# Fitting a minibinder to the helices of FliS

How does a small protein grip a surface that is oily in one place and charged right beside it? Hydrophobic side chains favor burial, while charged ones need water or a suitable partner. That is the problem posed by this helical face of FliS, a flagellar protein from Dongia.

Here is the target: MKHNSGAASRAYRSAHAGSNILDVVISIYEAVIVDLLKARDARSAGCLDQELVCLQRASQRLLGLRGALDSRIEAPLIGSLARFYLTASFQILAIARRKEPLKAAERLIGQMRSMRDAWRDVAGRISAQMQGSTFDSGVVTAVPKDLNVLL

And here is our starting minibinder, 91 residues long: NKPKEYMKRIIDAIKEFIKSSDLDEGVKEFLERVVKNYEKAVEKLEDLDEDEFDDILESLMSVLQSMIEDEEIFDELLDQVKEILEELEED

A model of the two together, with the target as the first chain:
């Protein structure tokens, strides 16, 4: 039961048709990865307060991605993504309590990179589809307010 | 490198499982992208040691577990992965 648009391409509602909403999502993933790298480095340096700040910030970014999912889309992928974001946010907050916190951080960084690259592939496919039509954009590419807070 | 060979077998088994599963097509398409990214990461490594093998596998299976909401489907996947792991341990 496939239609002209995939579930991933509709997962995040843009303020305007043709906006770069997935580029914003990708930037948020990159921010999560940066926060996890900083938390790892802070732990290695013995700066545990900084580690906690970075982990809390990364977790909040993922919860924001969960909250920005378009709940009006009745596609199972939305539920799967929501579940991933919630699970990952808890796993991030638990890093400091794991027996091997640095390895736990590396595993989550790997997950975030794989997910980010999946979104990049989705965004690339949408760009190719849009090149097949003459689209002179009077549409302002705007970051929705709920996603801009996460940057 | 024996761990890298088994990781490739596990990734291939996961790809085939997703393709043949009863998962929603949108979920399949996204998971196939995710798994392909893990495959690319493994292919870039010259060799895997046991710690790298365990970390990569745990990372991938955790993503799959969180995104596959049907526990019975995930348990079937996990059983197939465990069979391959048992072969590795017997070597």
């Amino acid at each position: 039961m496939k239609h002209n648009s995939g579930a991933a391409s509709r997962a995040y509602r843009s303020a305007h048709a043709g906006s770069n909403i997935l580029d914003v999502v990708i930037s948020i993933y990159e921010a999560v990865i940066v926060d996890l790298l900083k938390a790892r480095d802070a732990r290695s340096a013995g700066c545990l307060d900084q580690e906690l700040v970075c982990l809390q910030r990364a977790s909040q970014r993922l919860l924001g991605l969960r909250g920005a999912l378009d709940s009006r889309i009745e596609a199972p992928l939305i539920g799967s993504l929501a579940r991933f974001y919630l699970t990952a946010s808890f796993q991030i907050l638990a890093i400091a309590r794991r027996k091997e916190p640095l390895k736990a951080a590396e595993r989550l960084i790997g997950q975030m990179r794989s997910m980010r690259d999946a979104w990049r592939d989705v965004a690339g496919r949408i760009s190719a589809q849009m090149q097949g039509s003459t689209f002179d954009s009077g549409v302002v590419t705007a970051v929705p307010k709920d996603l801009n807070v996460l940057l | 490198n024996k761990p890298k060979e088994y990781m490739k077998r596990i990734i291939d088994a996961i790809k085939e499982f997703i393709k043949s599963s009863d998962l929603d097509e949108g979920v399949k398409e996204f998971l196939e992208r995710v798994v392909k990214n893990y495959e690319k990461a493994v292919e870039k490594l010259e060799d895997l040691d046991e710690d790298e093998f365990d970390d990569i596998l745990e990372s991938l299976m955790s993503v799959l577990q969180s995104m596959i909401e049907d526990e019975e489907i995930f348990d079937e996947l996990l059983d197939q992965v465990k069979e391959i792991l048992e072969e590795l341990e017997e070597d």

All structures here are computed, as is every judgment that binding rises, falls or holds; nothing is measured. The binder presents mainly its second and third helices to FliS. We compare each variant with the parent sequence, the best design up to that point.

## V63→I

Given V63→I, predicted binding drops sharply. The binder's V63, in helix 3, packs against target Q111. Isoleucine adds just one carbon, yet the pose shifts and it meets target L63 and G64 instead. Binder S62 also loses its hydrogen bond to Q111. There may be little spare room here, and we keep valine.

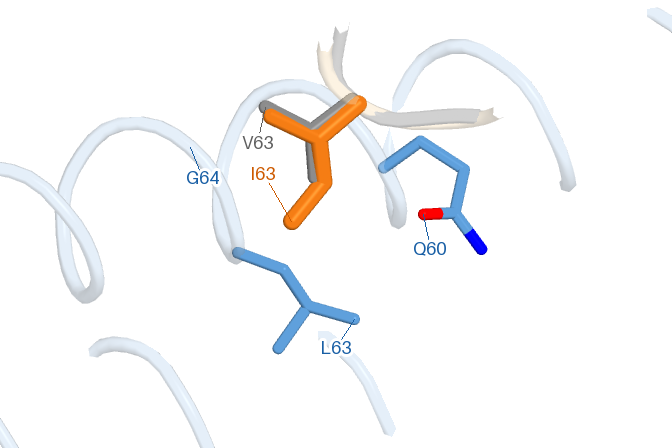
V63→I near target Q60, L63 and G64, with the old binder laid onto the new pose; close-ups show the old side chain gray, the new one orange and target residues blue. In every panel, a dashed line is a polar contact in that particular model; the text follows the consensus of the predictions, so the two can differ.

## D24→N

With the parent sequence as baseline, D24→N greatly lowers predicted affinity. This binder loop residue rests on target P76 before and after, so the contacts offer no explanation. Perhaps aspartate's charge helps organize the loop.

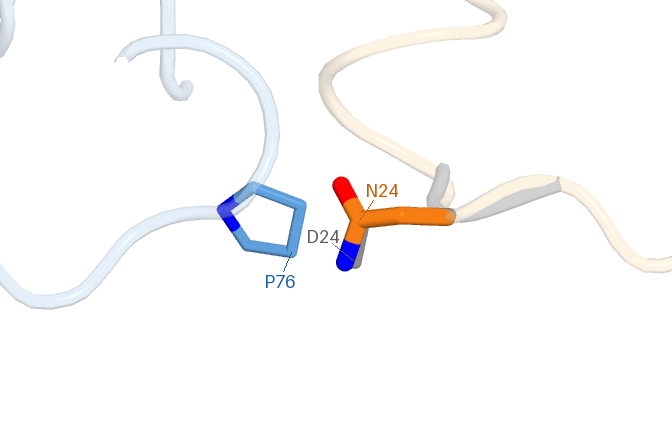
D24→N beside target P76.

## F30→L

With F30→L, the binder is expected to bind far less avidly. In helix 2, its F30 nestles among target A8, L77, L81, M115, A118 and W119. With leucine, the model finds no reliable placement. Leucine is hydrophobic too, but probably cannot fill the space of a broad aromatic ring.

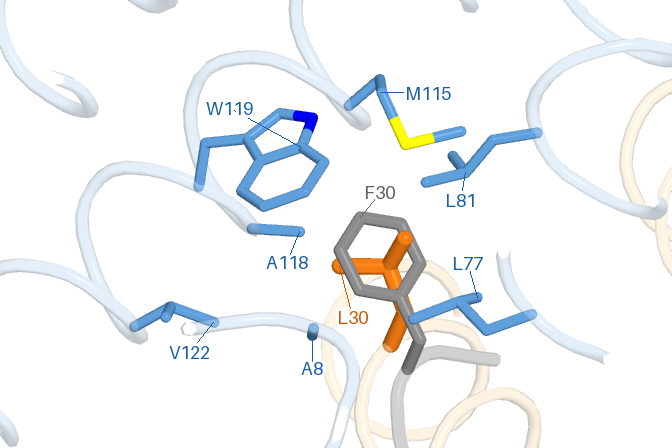
F30→L among target L77, L81, M115, A118 and W119.

## E69→Q

The computation places E69→Q about level with the parent sequence. Binder E69, in a loop, touches target G79 and hydrogen-bonds to the backbone of S80. Glutamine keeps both interactions and adds packing against S80 and R83. The charge seems dispensable, but with no clear gain, E69 stays.

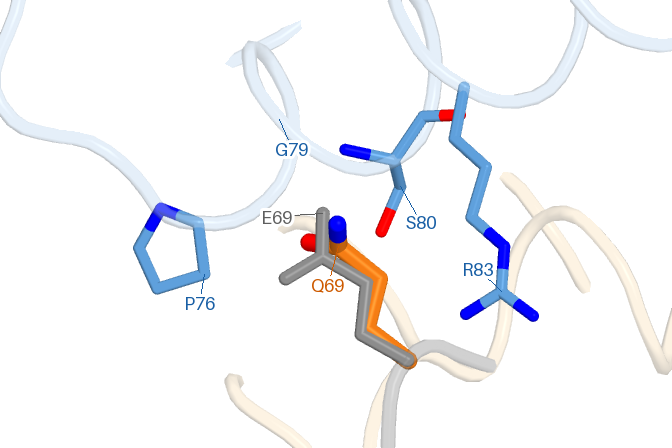
E69→Q beside target G79, S80 and R83.

## R33→I

Given R33→I, predicted binding rises substantially. The binder's arginine, in helix 2, lies against target A118, D121 and V122. It forms a salt bridge with D121, but also sits near the positive R125. Isoleucine gives up the bridge and packs against A118, D121 and R125.

Why might that pay? Removing the repulsion while supplying a compact hydrophobic surface plausibly outweighs one ion pair. The neighbors adjust too: binder F30 gains target V122 and loses A8, while binder N37 trades its hydrogen bond to the S114 backbone for one to D121. We carry I33 forward in the parent sequence.

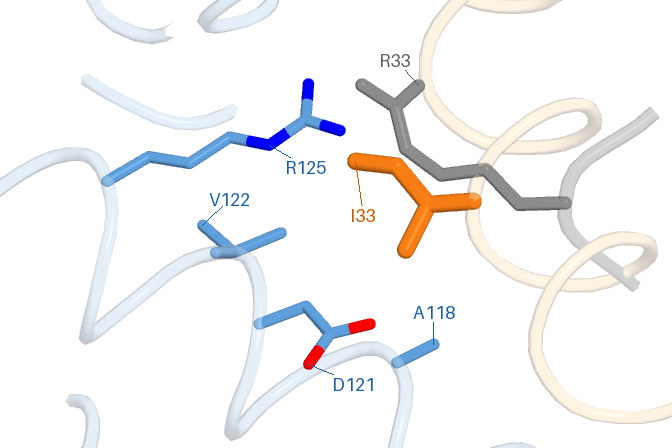
R33→I beside target A118, D121, V122 and R125.

## M67→T

Against this updated baseline, M67→T lowers predicted affinity steeply. Binder M67, in helix 3, packs against target S80 and L81, and its backbone hydrogen-bonds to S80. The threonine variant has no dependable pose. A short, polar, branched side chain probably lacks methionine's reach and suits a helix less well.

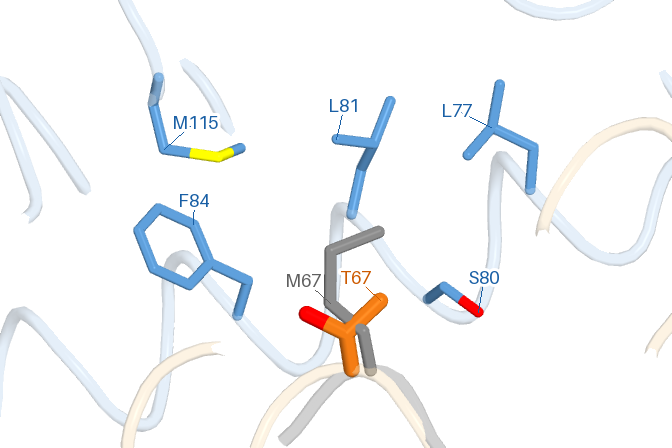
M67→T near target L77, S80, L81, F84 and M115.

## N37→D

With N37→D, the model suggests much weaker binding. Binder N37, in helix 2, touches target D117 and hydrogen-bonds to D121. Aspartate bonds to the A118 backbone instead and puts a negative charge beside D117. Repulsion is the likely cost.

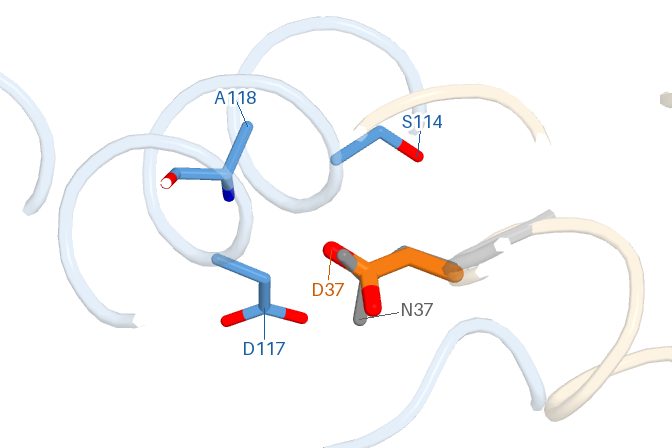
N37→D near target S114, D117 and A118, with the old binder laid onto the new pose.

## E58→K

The prediction puts E58→K far below the parent sequence. Binder E58, in helix 3, forms a salt bridge with target R107; lysine sets positive against positive. Binder D54 picks up a bridge to R107, but D51 loses its own to target K103. This basic patch appears to resist added positive charge.

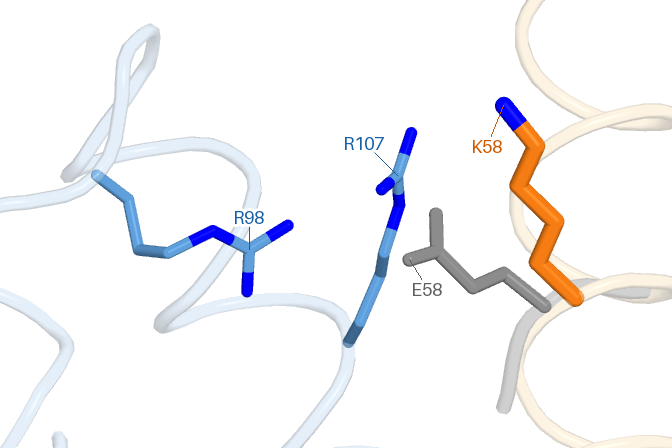
E58→K near target R98 and R107.

## D24→W

Given D24→W, computed binding falls a long way. Tryptophan still touches target P76, so again the contacts do not tell us why. Both a small amide and a large ring have fared poorly in this binder loop, pointing tentatively to something particular to aspartate.

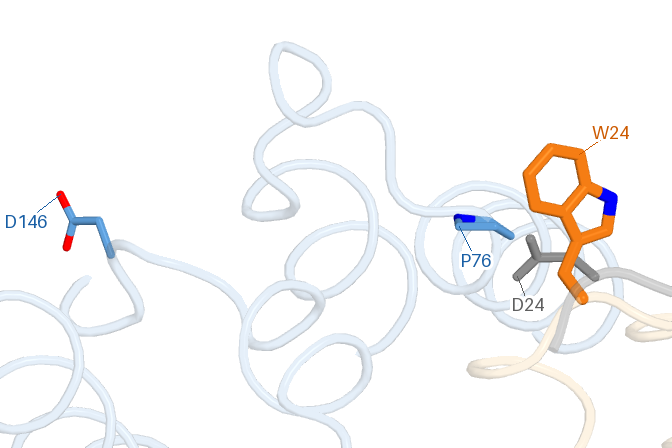
D24→W near target P76 and D146.

## S59→F

Relative to the parent sequence, S59→F sharply reduces predicted affinity. Binder S59, in helix 3, hydrogen-bonds through its backbone to target Q111. Phenylalanine loses that bond and presses on E106, R107 and G110, while binder N37 loses its bond to D121. The ring may be too bulky for helices this close together.

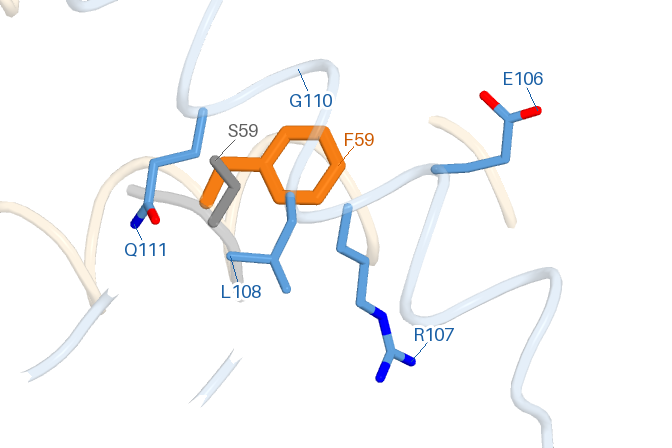
S59→F beside target E106, R107, G110 and Q111.

## D51→A

With D51→A, the binder is predicted to hold the target much less tightly. Its D51, in helix 3, pairs with target K103, whereas alanine makes no lasting contact. The lost salt bridge may be the cost, at least in this parent sequence.

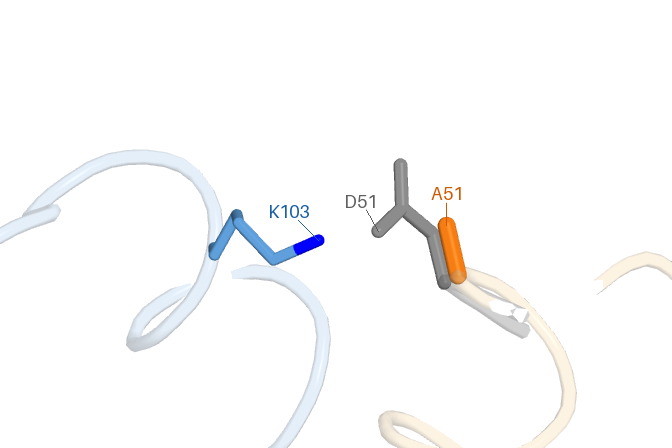
D51→A near target K103.

## S59→T

Modelling places S59→T roughly level with the parent sequence. Threonine exchanges the backbone bond to target Q111 for packing against G110 and Q111. Binder M67 and E69 gain contacts, while D51 and E58 lose salt bridges, so those bridges are not always decisive. A methyl group apparently fits where a ring does not. We keep serine.

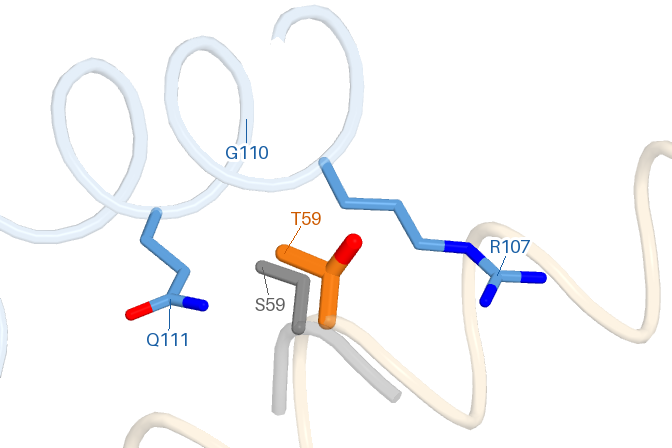
S59→T beside target R107, G110 and Q111.

## N37→Q

Given N37→Q, predicted binding rises. Asparagine touches target D117 and bonds to D121; glutamine gives up that bond and lies along S114, D117 and A118. Binder M67 also gains target F84. The extra length plausibly improves packing without the charge that aspartate brings. Q37 joins I33 in the parent sequence.

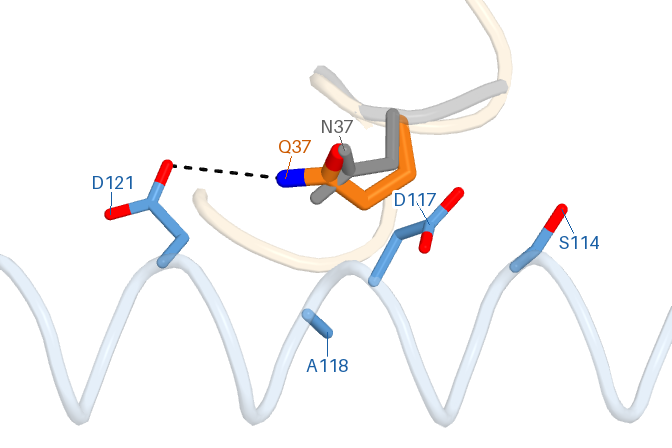
N37→Q beside target S114, D117, A118 and D121.

## K36→R

From that baseline, K36→R leaves predicted affinity about the same. In binder helix 2, either residue bridges to target D121 while sitting near R125. The same attraction and repulsion seem to give the same balance, and lysine stays.

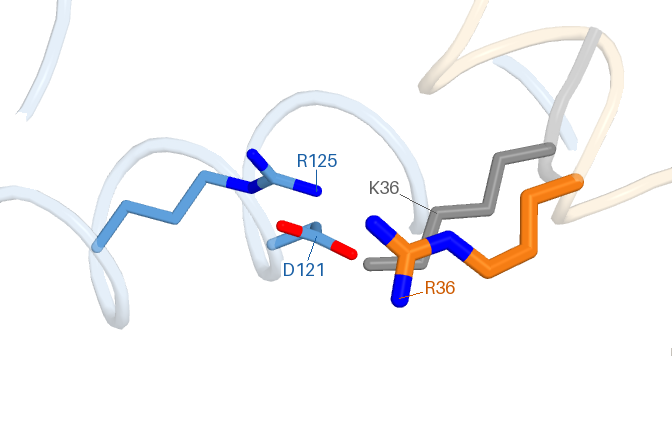
K36→R near target D121 and R125.

## F30→L alongside I33 and Q37

With F30→L in this background, the binder is again expected to bind far less avidly. Its phenylalanine now contacts target L77, L81, M115, W119 and V122, and leucine once more leaves the pose uncertain. The changes along helix 2 do not appear to relieve the need for the ring.

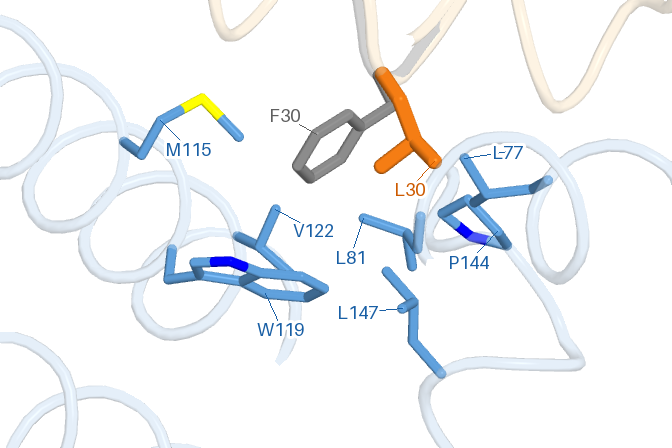
F30→L among target L77, L81, M115, W119 and V122, with the variant laid onto the earlier design's pose.

## S66→A

The computation ranks S66→A about even with the parent sequence. Binder S66, in helix 3, touches target T87 and bonds to R83 through its backbone. Alanine keeps both and adds F84. The hydroxyl seems unnecessary, but serine remains.

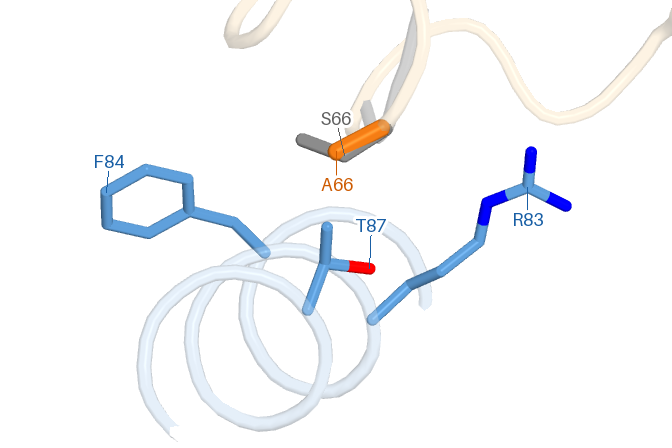
S66→A beside target R83, F84 and T87.

## D51→A alongside I33 and Q37

Given D51→A here, predicted binding stays about level. The salt bridge to target K103 disappears and alanine only grazes that residue, while binder E69 gains a bond to the S80 backbone. Recall the large predicted loss before Q37 arrived. Binder D55 also pairs with K103 in this parent sequence and might compensate, though the contacts do not settle the difference. We keep D51.

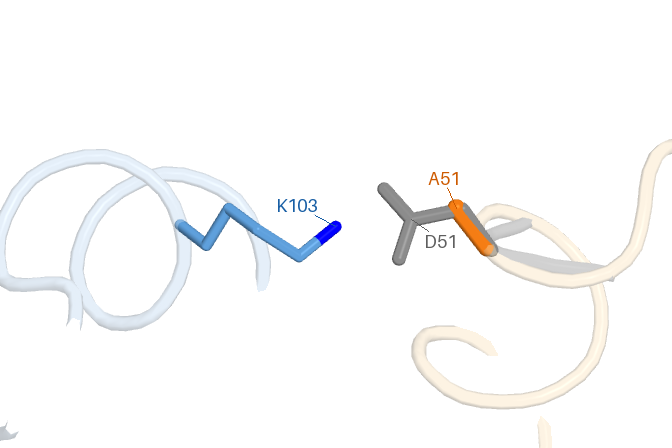
D51→A near target K103.

## What FliS asks of a binder

The best design carries R33→I/N37→Q. It ranks far above the start in predicted binding, with a confidently modelled interface.

Its sequence is: NKPKEYMKRIIDAIKEFIKSSDLDEGVKEFLEIVVKQYEKAVEKLEDLDEDEFDDILESLMSVLQSMIEDEEIFDELLDQVKEILEELEED

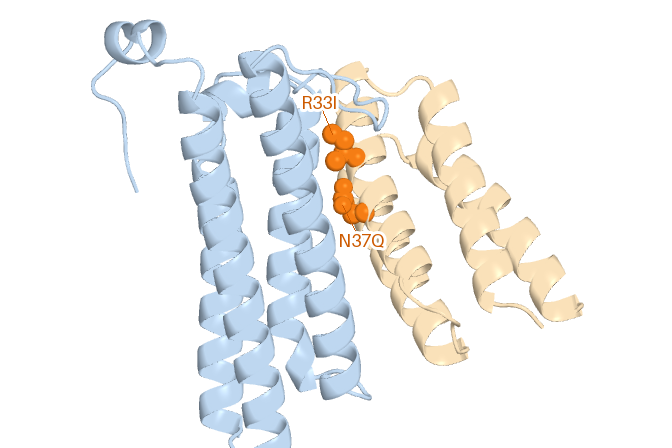
The final complex, with the target pale blue, the binder pale orange and the substituted side chains I33 and Q37 as orange spheres.

The predictions favor a hydrophobic center: phenylalanine at binder position 30 against target L77, L81, M115, W119 and V122, and methionine at 67 against L81 and F84. Beside it, they favor uncharged packing from I33 and Q37 along the target helix bearing D117, D121 and R125. Facing target K103 and R107, they favor an acidic stretch of binder D51, D55 and E58, although D51's value depends on its background.

They also favor keeping the binder's D24 and V63, with a small residue at 59, while conservative substitutions at 36, 66 and 69 make little difference. What the predictions warn against is shrinking the hydrophobic anchors, adding bulk at 59 or 63, and introducing like charges next to target D117 or R107.